The target is the lactose/cellobiose-specific IIB subunit of a phosphotransferase (PTS) system from Bacillota.

Target sequence: MSKKIKVLVACGSGIVTSTIVQEEIKRIAIENNIDIDIKKSTISEVESKQNEFDVIFTTSNYRNKLETPHLSVFGLVSGINKDKNIEDIIKILKQLSN

Starting nanobody, numbered sequentially along the chain: EVQLVESGGGLVQPGGSLRLSCAASGSLYNVVTKAWYRQAPGKGRELVAGIINDKRLVYADSVKGRFTISRDNAKNTLYLQMNSLRPEDTAVYYCAFLKIDLEINSAVDYWGQGTLVTVSS

Here is the predicted structure of the unmutated complex.
Amino acid sequence: MSKKIKVLVACGSGIVTSTIVQEEIKRIAIENNIDIDIKKSTISEVESKQNEFDVIFTTSNYRNKLETPHLSVFGLVSGINKDKNIEDIIKILKQLSN
Amino acid sequence: EVQLVESGGGLVQPGGSLRLSCAASGSLYNVVTKAWYRQAPGKGRELVAGIINDKRLVYADSVKGRFTISRDNAKNTLYLQMNSLRPEDTAVYYCAFLKIDLEINSAVDYWGQGTLVTVSS
């Protein structure tokens, strides 16, 4: 029924941030019964790689235009507006799985 | 500024146990994640265990059920209890803290020097 969502985590931050974002996104997907395949890249690679993915999560506020949907997930690690950030992540993943 | 110093590494036989400690000092305001990473020879640094926002524990699948992360906030110390050690756990183990700098809305990694754990028969 649901399809496997190809997720890119694009990191401009250090190793700890990128690792925690990946773990948190995996947890959110599992808790909501959403099947994902997650890969990581640098922020500089995101424009060239975007067509390989269904959604891009950035660890900072990414301002450039992308054809692939994207969302900042800094709230997951910072705690700033974390609940809203989680709601937005769930929303975009559910939209893509349908 | 955050300074981290690991201790407790050493040589241990398979099936053995070690407890790692990470003493933290400096400005610990806005530290939102405390974690242990490890790096085996020829490999990248990987997450072993972490405490997110002083509440939620995360573990790498390879260590679940064998390792326990904990902390003592009064002593500013992070711990990793490692049980049922295997040769593939051989690595340099690093303590890492993630601190939020609200002035630039950014996260900064702080790392210790690492402590070597060797699991060998």

All structures and outcomes described here come from computation, and none has been tested by experiment.

The first mutant, Ile100Val in the binder's CDR3, is predicted to be harmless, with no clear gain over the starting design. Isoleucine rests against the target's Ser78, and valine does the same. Both side chains are nonpolar and branched at the beta carbon, so the extra carbon of isoleucine seems to contribute little. The starting design remains the baseline.

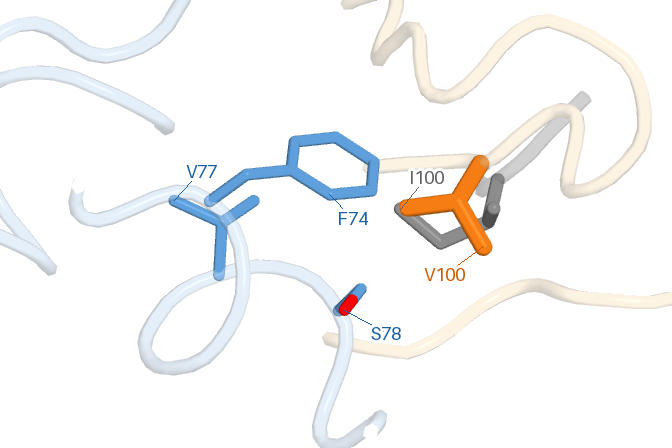
Ile100Val near the target's Phe74, Val77 and Ser78, with the old side chain in gray, the new one in orange and target residues in blue. Here and below, any dashes link polar atoms that lie close in one sampled model; some don't hold up in repeat predictions, and the text doesn't count them.

Ile52Tyr, in CDR2, is expected to reduce affinity sharply. In the baseline, Ile52 lies against Ile20 and Glu24, which sit about one turn apart on a target helix. The mutant cannot be placed on the target with confidence, so its contacts are unknown. A long, rigid aromatic side chain may fit poorly where a compact aliphatic one meets the helix. Isoleucine stays.

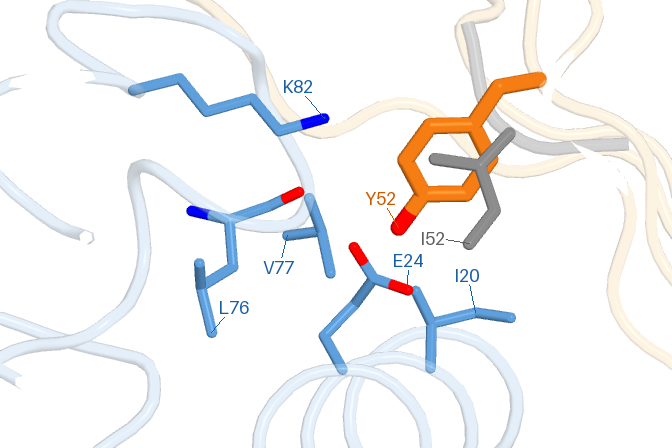
Ile52Tyr laid onto the earlier design's pose, with the target's Ile20, Glu24, Leu76, Val77 and Lys82.

Asp109Gln, in CDR3, is predicted to stabilize the complex. Aspartate touches the target's Gly14 and Val16 and hydrogen bonds to the backbone of Ile15 and Val16, where a loop runs into a helix. Glutamine keeps all of this, while the binder's framework residue Tyr37 loses its contact with Ile15. The contacts alone therefore do not explain the gain. One possibility is that a neutral amide satisfies the same backbone groups while costing less to remove from water than a carboxylate. This mutant becomes the baseline.

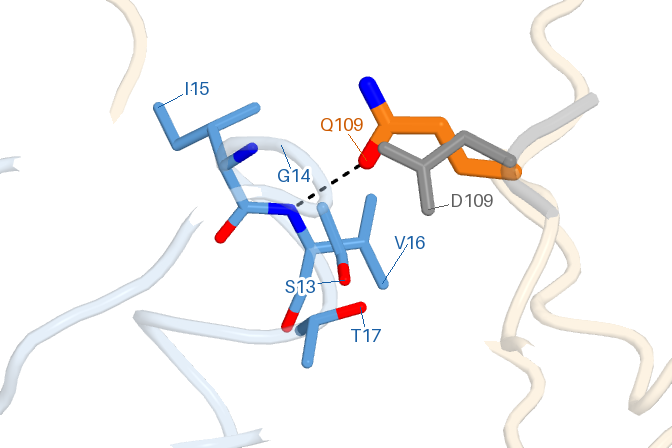
Asp109Gln beside the target's Ser13, Gly14, Ile15, Val16 and Thr17.

The CDR2 mutation Arg56Leu is predicted to be harmful. Arginine forms a salt bridge with the target's Glu24 and also lies against its Arg27, despite their like charges. Leucine only grazes these two residues. It removes the possible repulsion, but the salt bridge and the reach of the longer side chain are apparently worth more. Arg56 is retained.

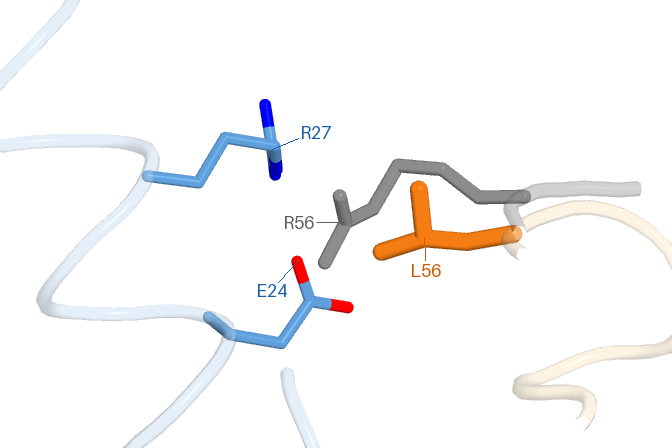
Arg56Leu with the target's Glu24 and Arg27.

With Ile100Tyr, the complex is predicted to be strongly destabilized. Isoleucine contacts the target's Ser78, whereas the tyrosine mutant yields no reliable binding geometry. Valine was tolerated at this position, which suggests that the site accepts a small aliphatic group more readily than a phenol ring. The baseline keeps Ile100.

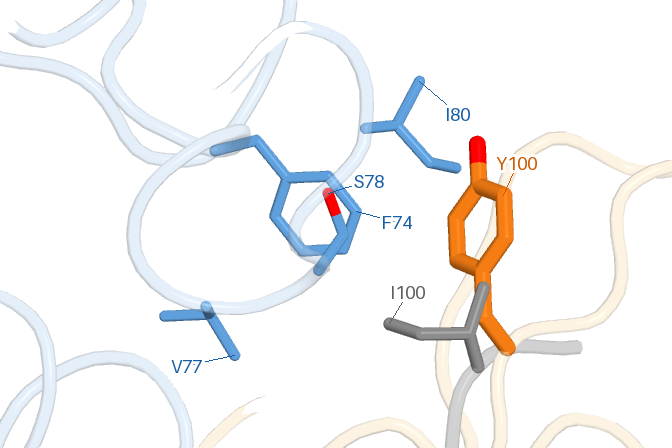
Ile100Tyr near the target's Phe74, Val77, Ser78 and Ile80.

Asn53Leu, in CDR2, is expected to enhance affinity. Asparagine makes only glancing contact with the target's Val77, Gly79 and Lys82. Leucine settles against Gly79, and elsewhere the binder's Tyr37 regains its contact with the target's Ile15. Because glycine has no side chain, it leaves an exposed patch of backbone that a nonpolar group can cover, and this may be the source of the gain. Leu53 joins Gln109 in the baseline.

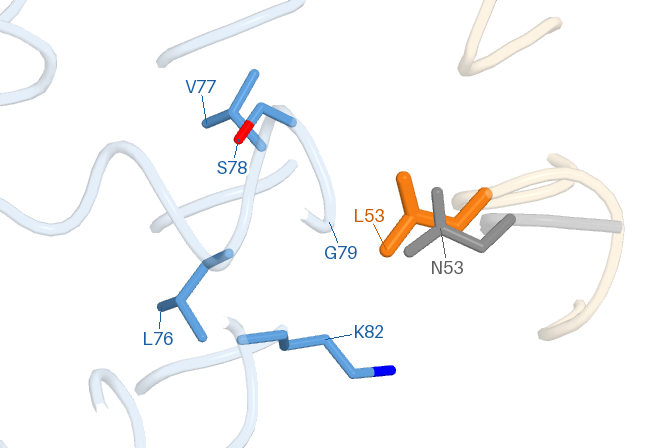
Asn53Leu beside the target segment from Leu76 to Gly79 and Lys82.

At the same position, Leu53Glu is predicted to be very harmful. Glutamate gives up the packing against the target's Gly79 and forms a salt bridge with its Lys82. An ion pair looks attractive in a model, but both partners must shed some water to make it. Here it seems a poor exchange for close nonpolar contact, and leucine stays.

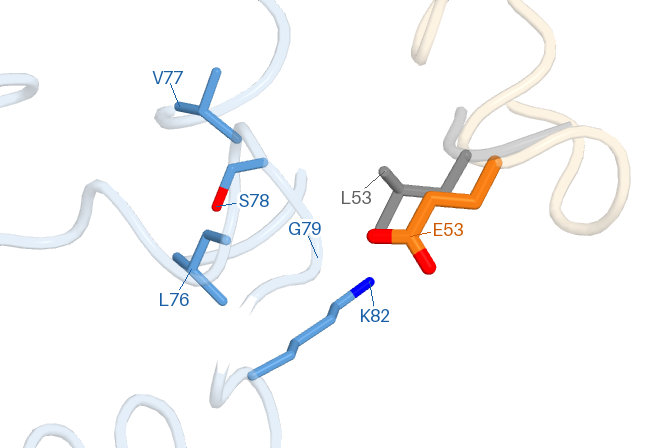
Leu53Glu with the target's Leu76, Val77, Ser78, Gly79 and Lys82.

Leu98Asn, in CDR3, is expected to reduce affinity greatly. Leu98 meets the target's Val16, a residue that the binder's Tyr37, Gln109 and Trp111 also touch. With asparagine, the position of the binder becomes uncertain. The two side chains have a similar branched shape, so the likely problem is a polar amide placed in a hydrophobic cluster. The mutation is discarded.

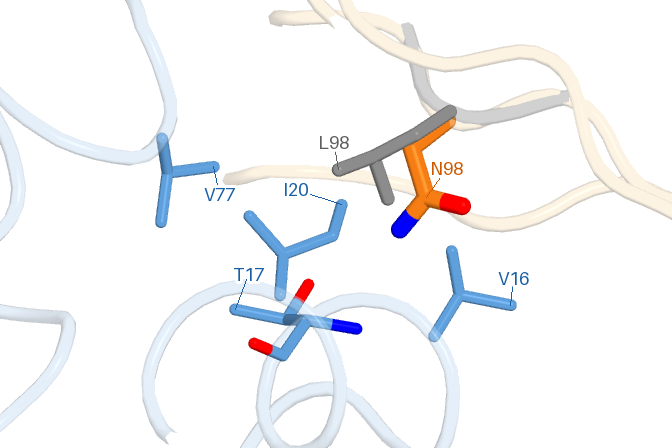
Leu98Asn laid onto the earlier design's pose, near the target's Val16, Thr17, Ile20 and Val77.

Ile100Trp is predicted to destabilize the complex. In the current baseline, Ile100 touches both Phe74 and Ser78 of the target. Tryptophan keeps these partners and reaches Val77 as well, so the added contact does not account for the outcome. Both aromatic residues tried here fare worse than isoleucine, perhaps because a flat ring is awkward to accommodate. Size alone is an incomplete explanation, since the smaller tyrosine caused the larger loss, although on an earlier baseline. Ile100 is kept.

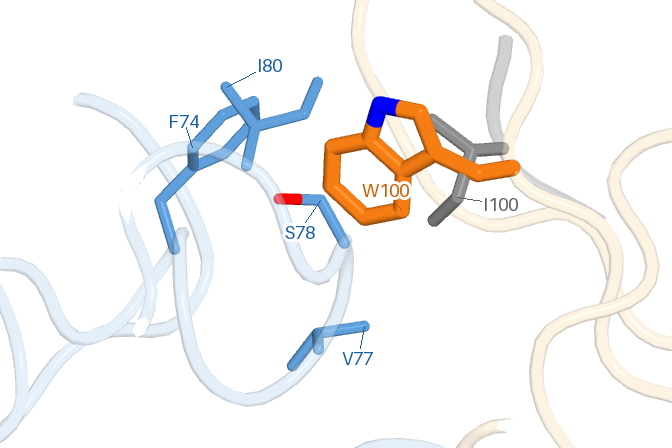
Ile100Trp among the target's Phe74, Val77, Ser78 and Ile80.

Asn105Asp, also in CDR3, is expected to leave affinity about the same. Asparagine leans on the target's Phe74, and aspartate merely brushes it. Neither the looser contact nor the new charge has much effect, which suggests a peripheral position where the side chain can stay in water. The baseline is unchanged.

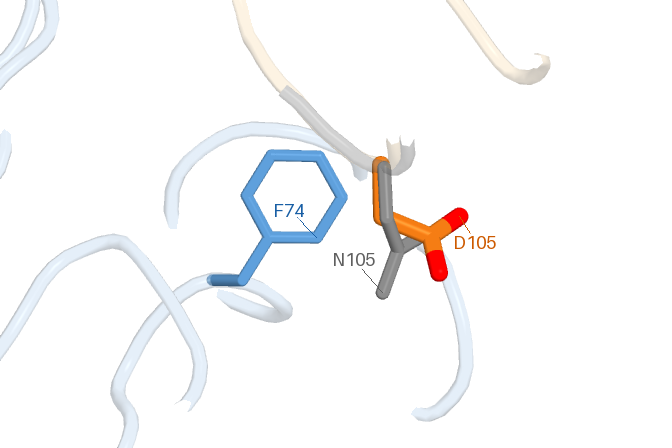
Asn105Asp next to the target's Phe74.

For Leu98Gln, the prediction is a severe loss of affinity. Leucine's contact with the target's Val16 gives way to a model with no dependable placement of the binder. Glutamine is longer and more flexible than asparagine, yet the result is similar. This strengthens the inference that an amide cannot stand in for hydrocarbon beside Val16. Leu98 remains.

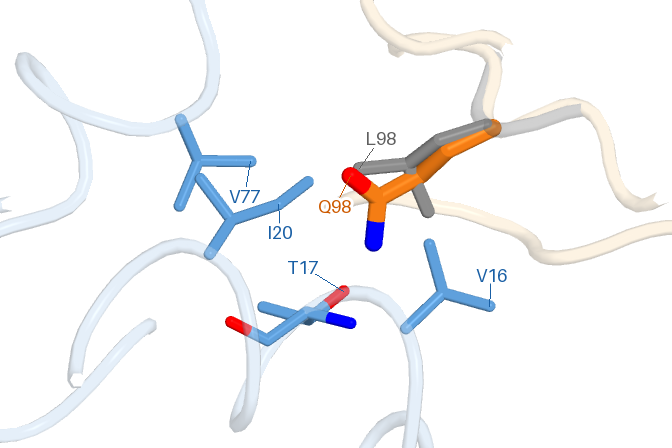
Leu98Gln superimposed on the earlier design's pose, with the target's Val16, Thr17, Ile20 and Val77.

Thr33Asp, in CDR1, is predicted to destabilize the complex greatly. Threonine sits against the target's Ile20, while the aspartate mutant has no trustworthy bound arrangement. Threonine offers a methyl group suited to a nonpolar neighbor. Aspartate lacks that group and brings a charge that isoleucine cannot compensate, a plausible cause of the loss. Threonine is retained.

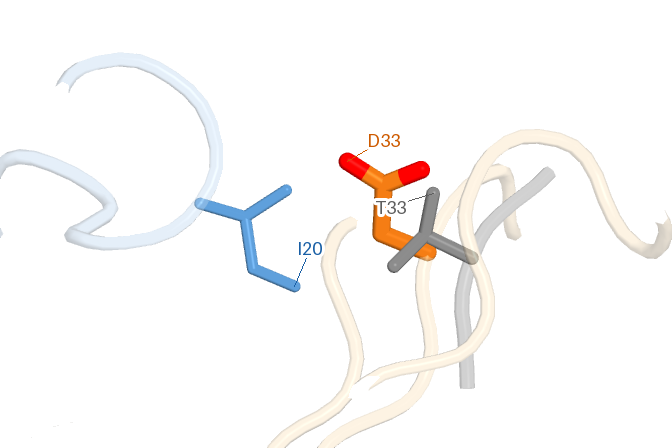
Thr33Asp beside the target's Ile20.

Leu53Lys is expected to reduce affinity steeply. Where leucine covers the target's Gly79, lysine only skims Ser78 and Gly79. The binder's Tyr37 gains a hydrogen bond to the backbone of the target's Ile15, but this does not offset the loss. Repulsion from the target's Lys82 could contribute. However, glutamate also did badly, so the simpler reading is that charged side chains of either sign sacrifice useful packing. The baseline keeps leucine.

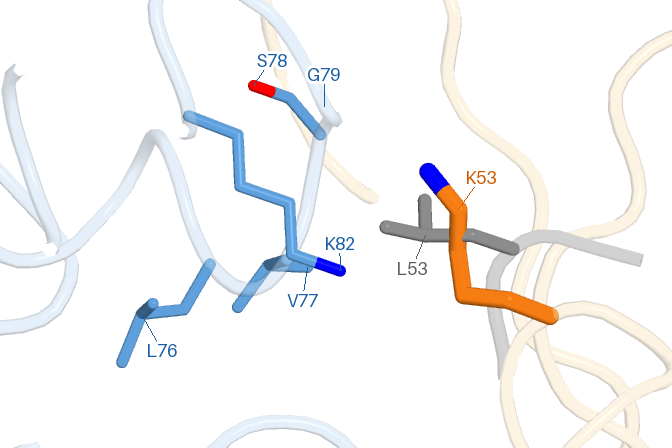
Leu53Lys near the target's Leu76, Val77, Ser78, Gly79 and Lys82.

Leu98Tyr is predicted to be highly harmful. The baseline leucine rests on the target's Val16, and with tyrosine the binder again has no well-defined place on the target. Tyrosine supplies plenty of nonpolar surface, but as a large flat ring with a polar tip. Taken with the two amides, this suggests that the site needs both aliphatic character and a size near that of leucine, which stays.

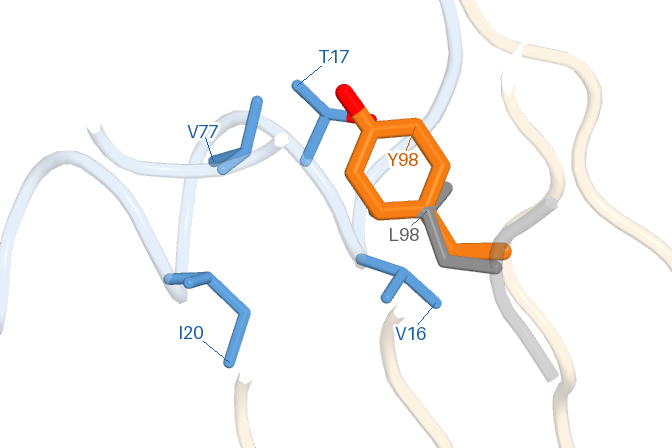
Leu98Tyr laid onto the earlier design's pose, near the target's Val16, Thr17, Ile20 and Val77.

Leu53Tyr is expected to reduce affinity. Tyrosine preserves leucine's contact with the target's Gly79, extends to Lys82 and hydrogen bonds to the backbone of Leu76. These additions do not explain a loss, though fitting the ring or burying its hydroxyl may carry a cost. The setback is smaller than with glutamate or lysine, consistent with some value in keeping Gly79 covered. The mutation is not carried forward.

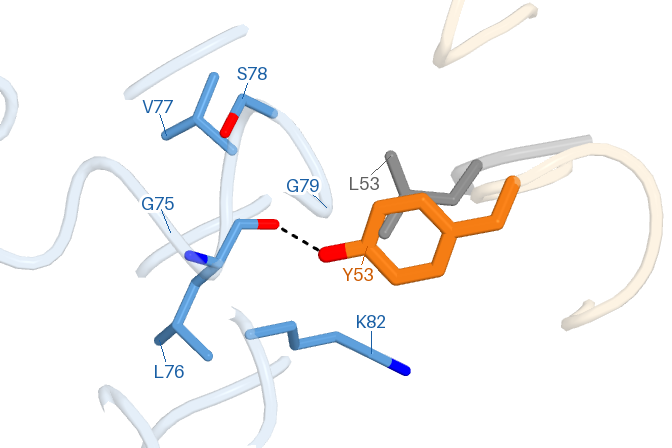
Leu53Tyr alongside the target segment from Gly75 to Gly79 and Lys82.

Leu53Val is predicted to be helpful. Leucine's partner is the target's Gly79, and the shorter valine fits against both Ser78 and Gly79. The binder's neighboring Asp54 now forms a salt bridge with the target's Lys82. In the framework, Tyr37 loses contact with the target's Ile15 and Leu47 with its Thr19, suggesting a small shift of the whole binder.

A compact side chain may let CDR2 approach more closely, although the gain cannot be divided between the packing and the salt bridge. Unlike the glutamate mutant, this one pairs with Lys82 while keeping a nonpolar group on Gly79. It becomes the baseline.

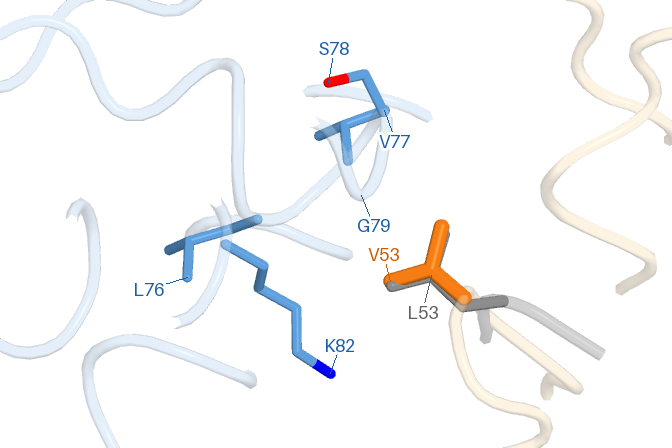
Leu53Val with the target's Leu76, Val77, Ser78, Gly79 and Lys82.

Ile52Gln is predicted to destabilize the complex severely. Isoleucine spans the target's Ile20 and Glu24, whereas the glutamine mutant cannot be positioned reliably. An amide could in principle hydrogen bond to Glu24, but it is a poor partner for Ile20. With tyrosine also disfavored, this position appears to need a compact, nonpolar side chain. Ile52 is kept.

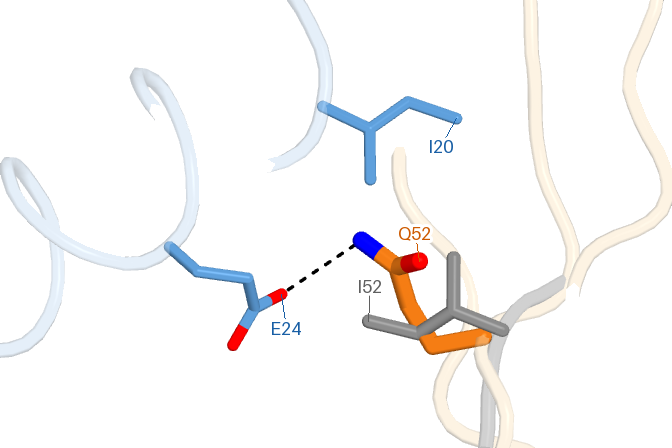
Ile52Gln near the target's Ile20 and Glu24.

The CDR2 mutation Tyr59Glu is predicted to be harmless, and no more than that. Tyrosine has only marginal contact with the target's Glu23, and the same is true of glutamate. The two negative charges are probably too far apart, or too well solvated, to matter. The baseline keeps Tyr59.

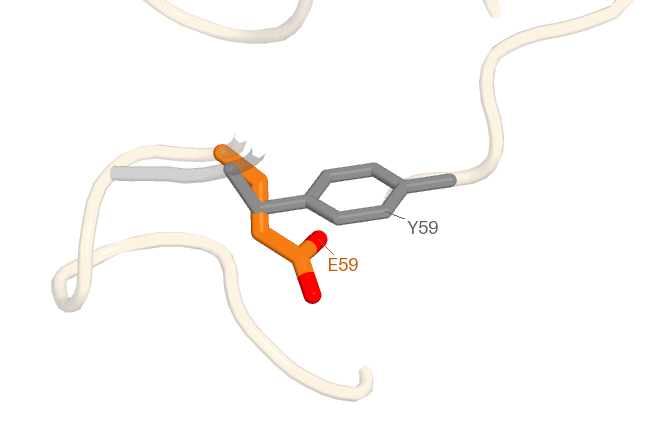
Tyr59Glu, with no target residue close enough to be drawn.

The best design overall is Asn53Val + Asp109Gln relative to the starting nanobody, with valine reached by way of leucine. It is expected to have much higher affinity than the starting design, and its interface is modelled with confidence.

Final sequence: EVQLVESGGGLVQPGGSLRLSCAASGSLYNVVTKAWYRQAPGKGRELVAGIIVDKRLVYADSVKGRFTISRDNAKNTLYLQMNSLRPEDTAVYYCAFLKIDLEINSAVQYWGQGTLVTVSS

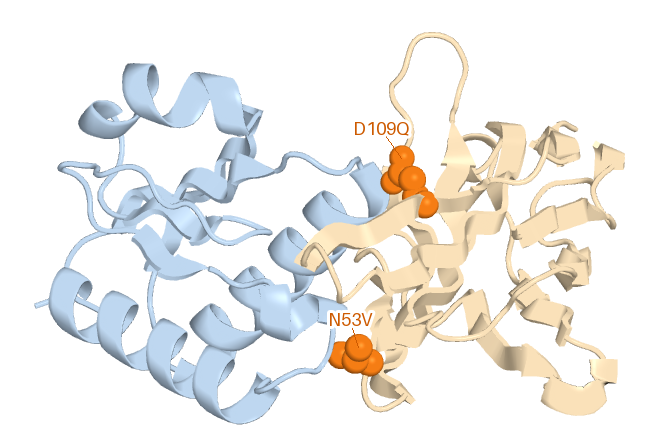
The whole final complex, with the target in pale blue, the binder in pale orange and the side chains that differ from the start as orange spheres.

The predictions favor a binder that covers the target's Val16 and Ile20 with closely fitting, largely nonpolar side chains. On the binder, Leu98 serves Val16, while Ile52 and Thr33 serve Ile20, and every replacement tried at these positions is predicted to be very harmful. The framework residues Tyr37, Leu47 and Trp111 complete this face in the model, with Tyr37 hydrogen bonding to the target's Thr19, although none of them was varied. At its edges, the predictions favor glutamine over aspartate at binder position 109, against the backbone of the target's Ile15 and Val16, and arginine over leucine at position 56, opposite the target's Glu24.

Around the target's Ser78 and Gly79, the predictions favor small branched aliphatic residues: valine at binder position 53 and isoleucine or valine at 100. The binder's Asp54 can then pair with the target's Lys82, while positions 59 and 105 each tolerate an acidic residue without benefit. The choices to avoid are aromatic rings at 52, 53, 98 and 100, amides at 52 and 98, aspartate at 33 and a charge of either sign at 53. An added hydrogen bond or salt bridge is not favored when it comes at the expense of a snug nonpolar fit.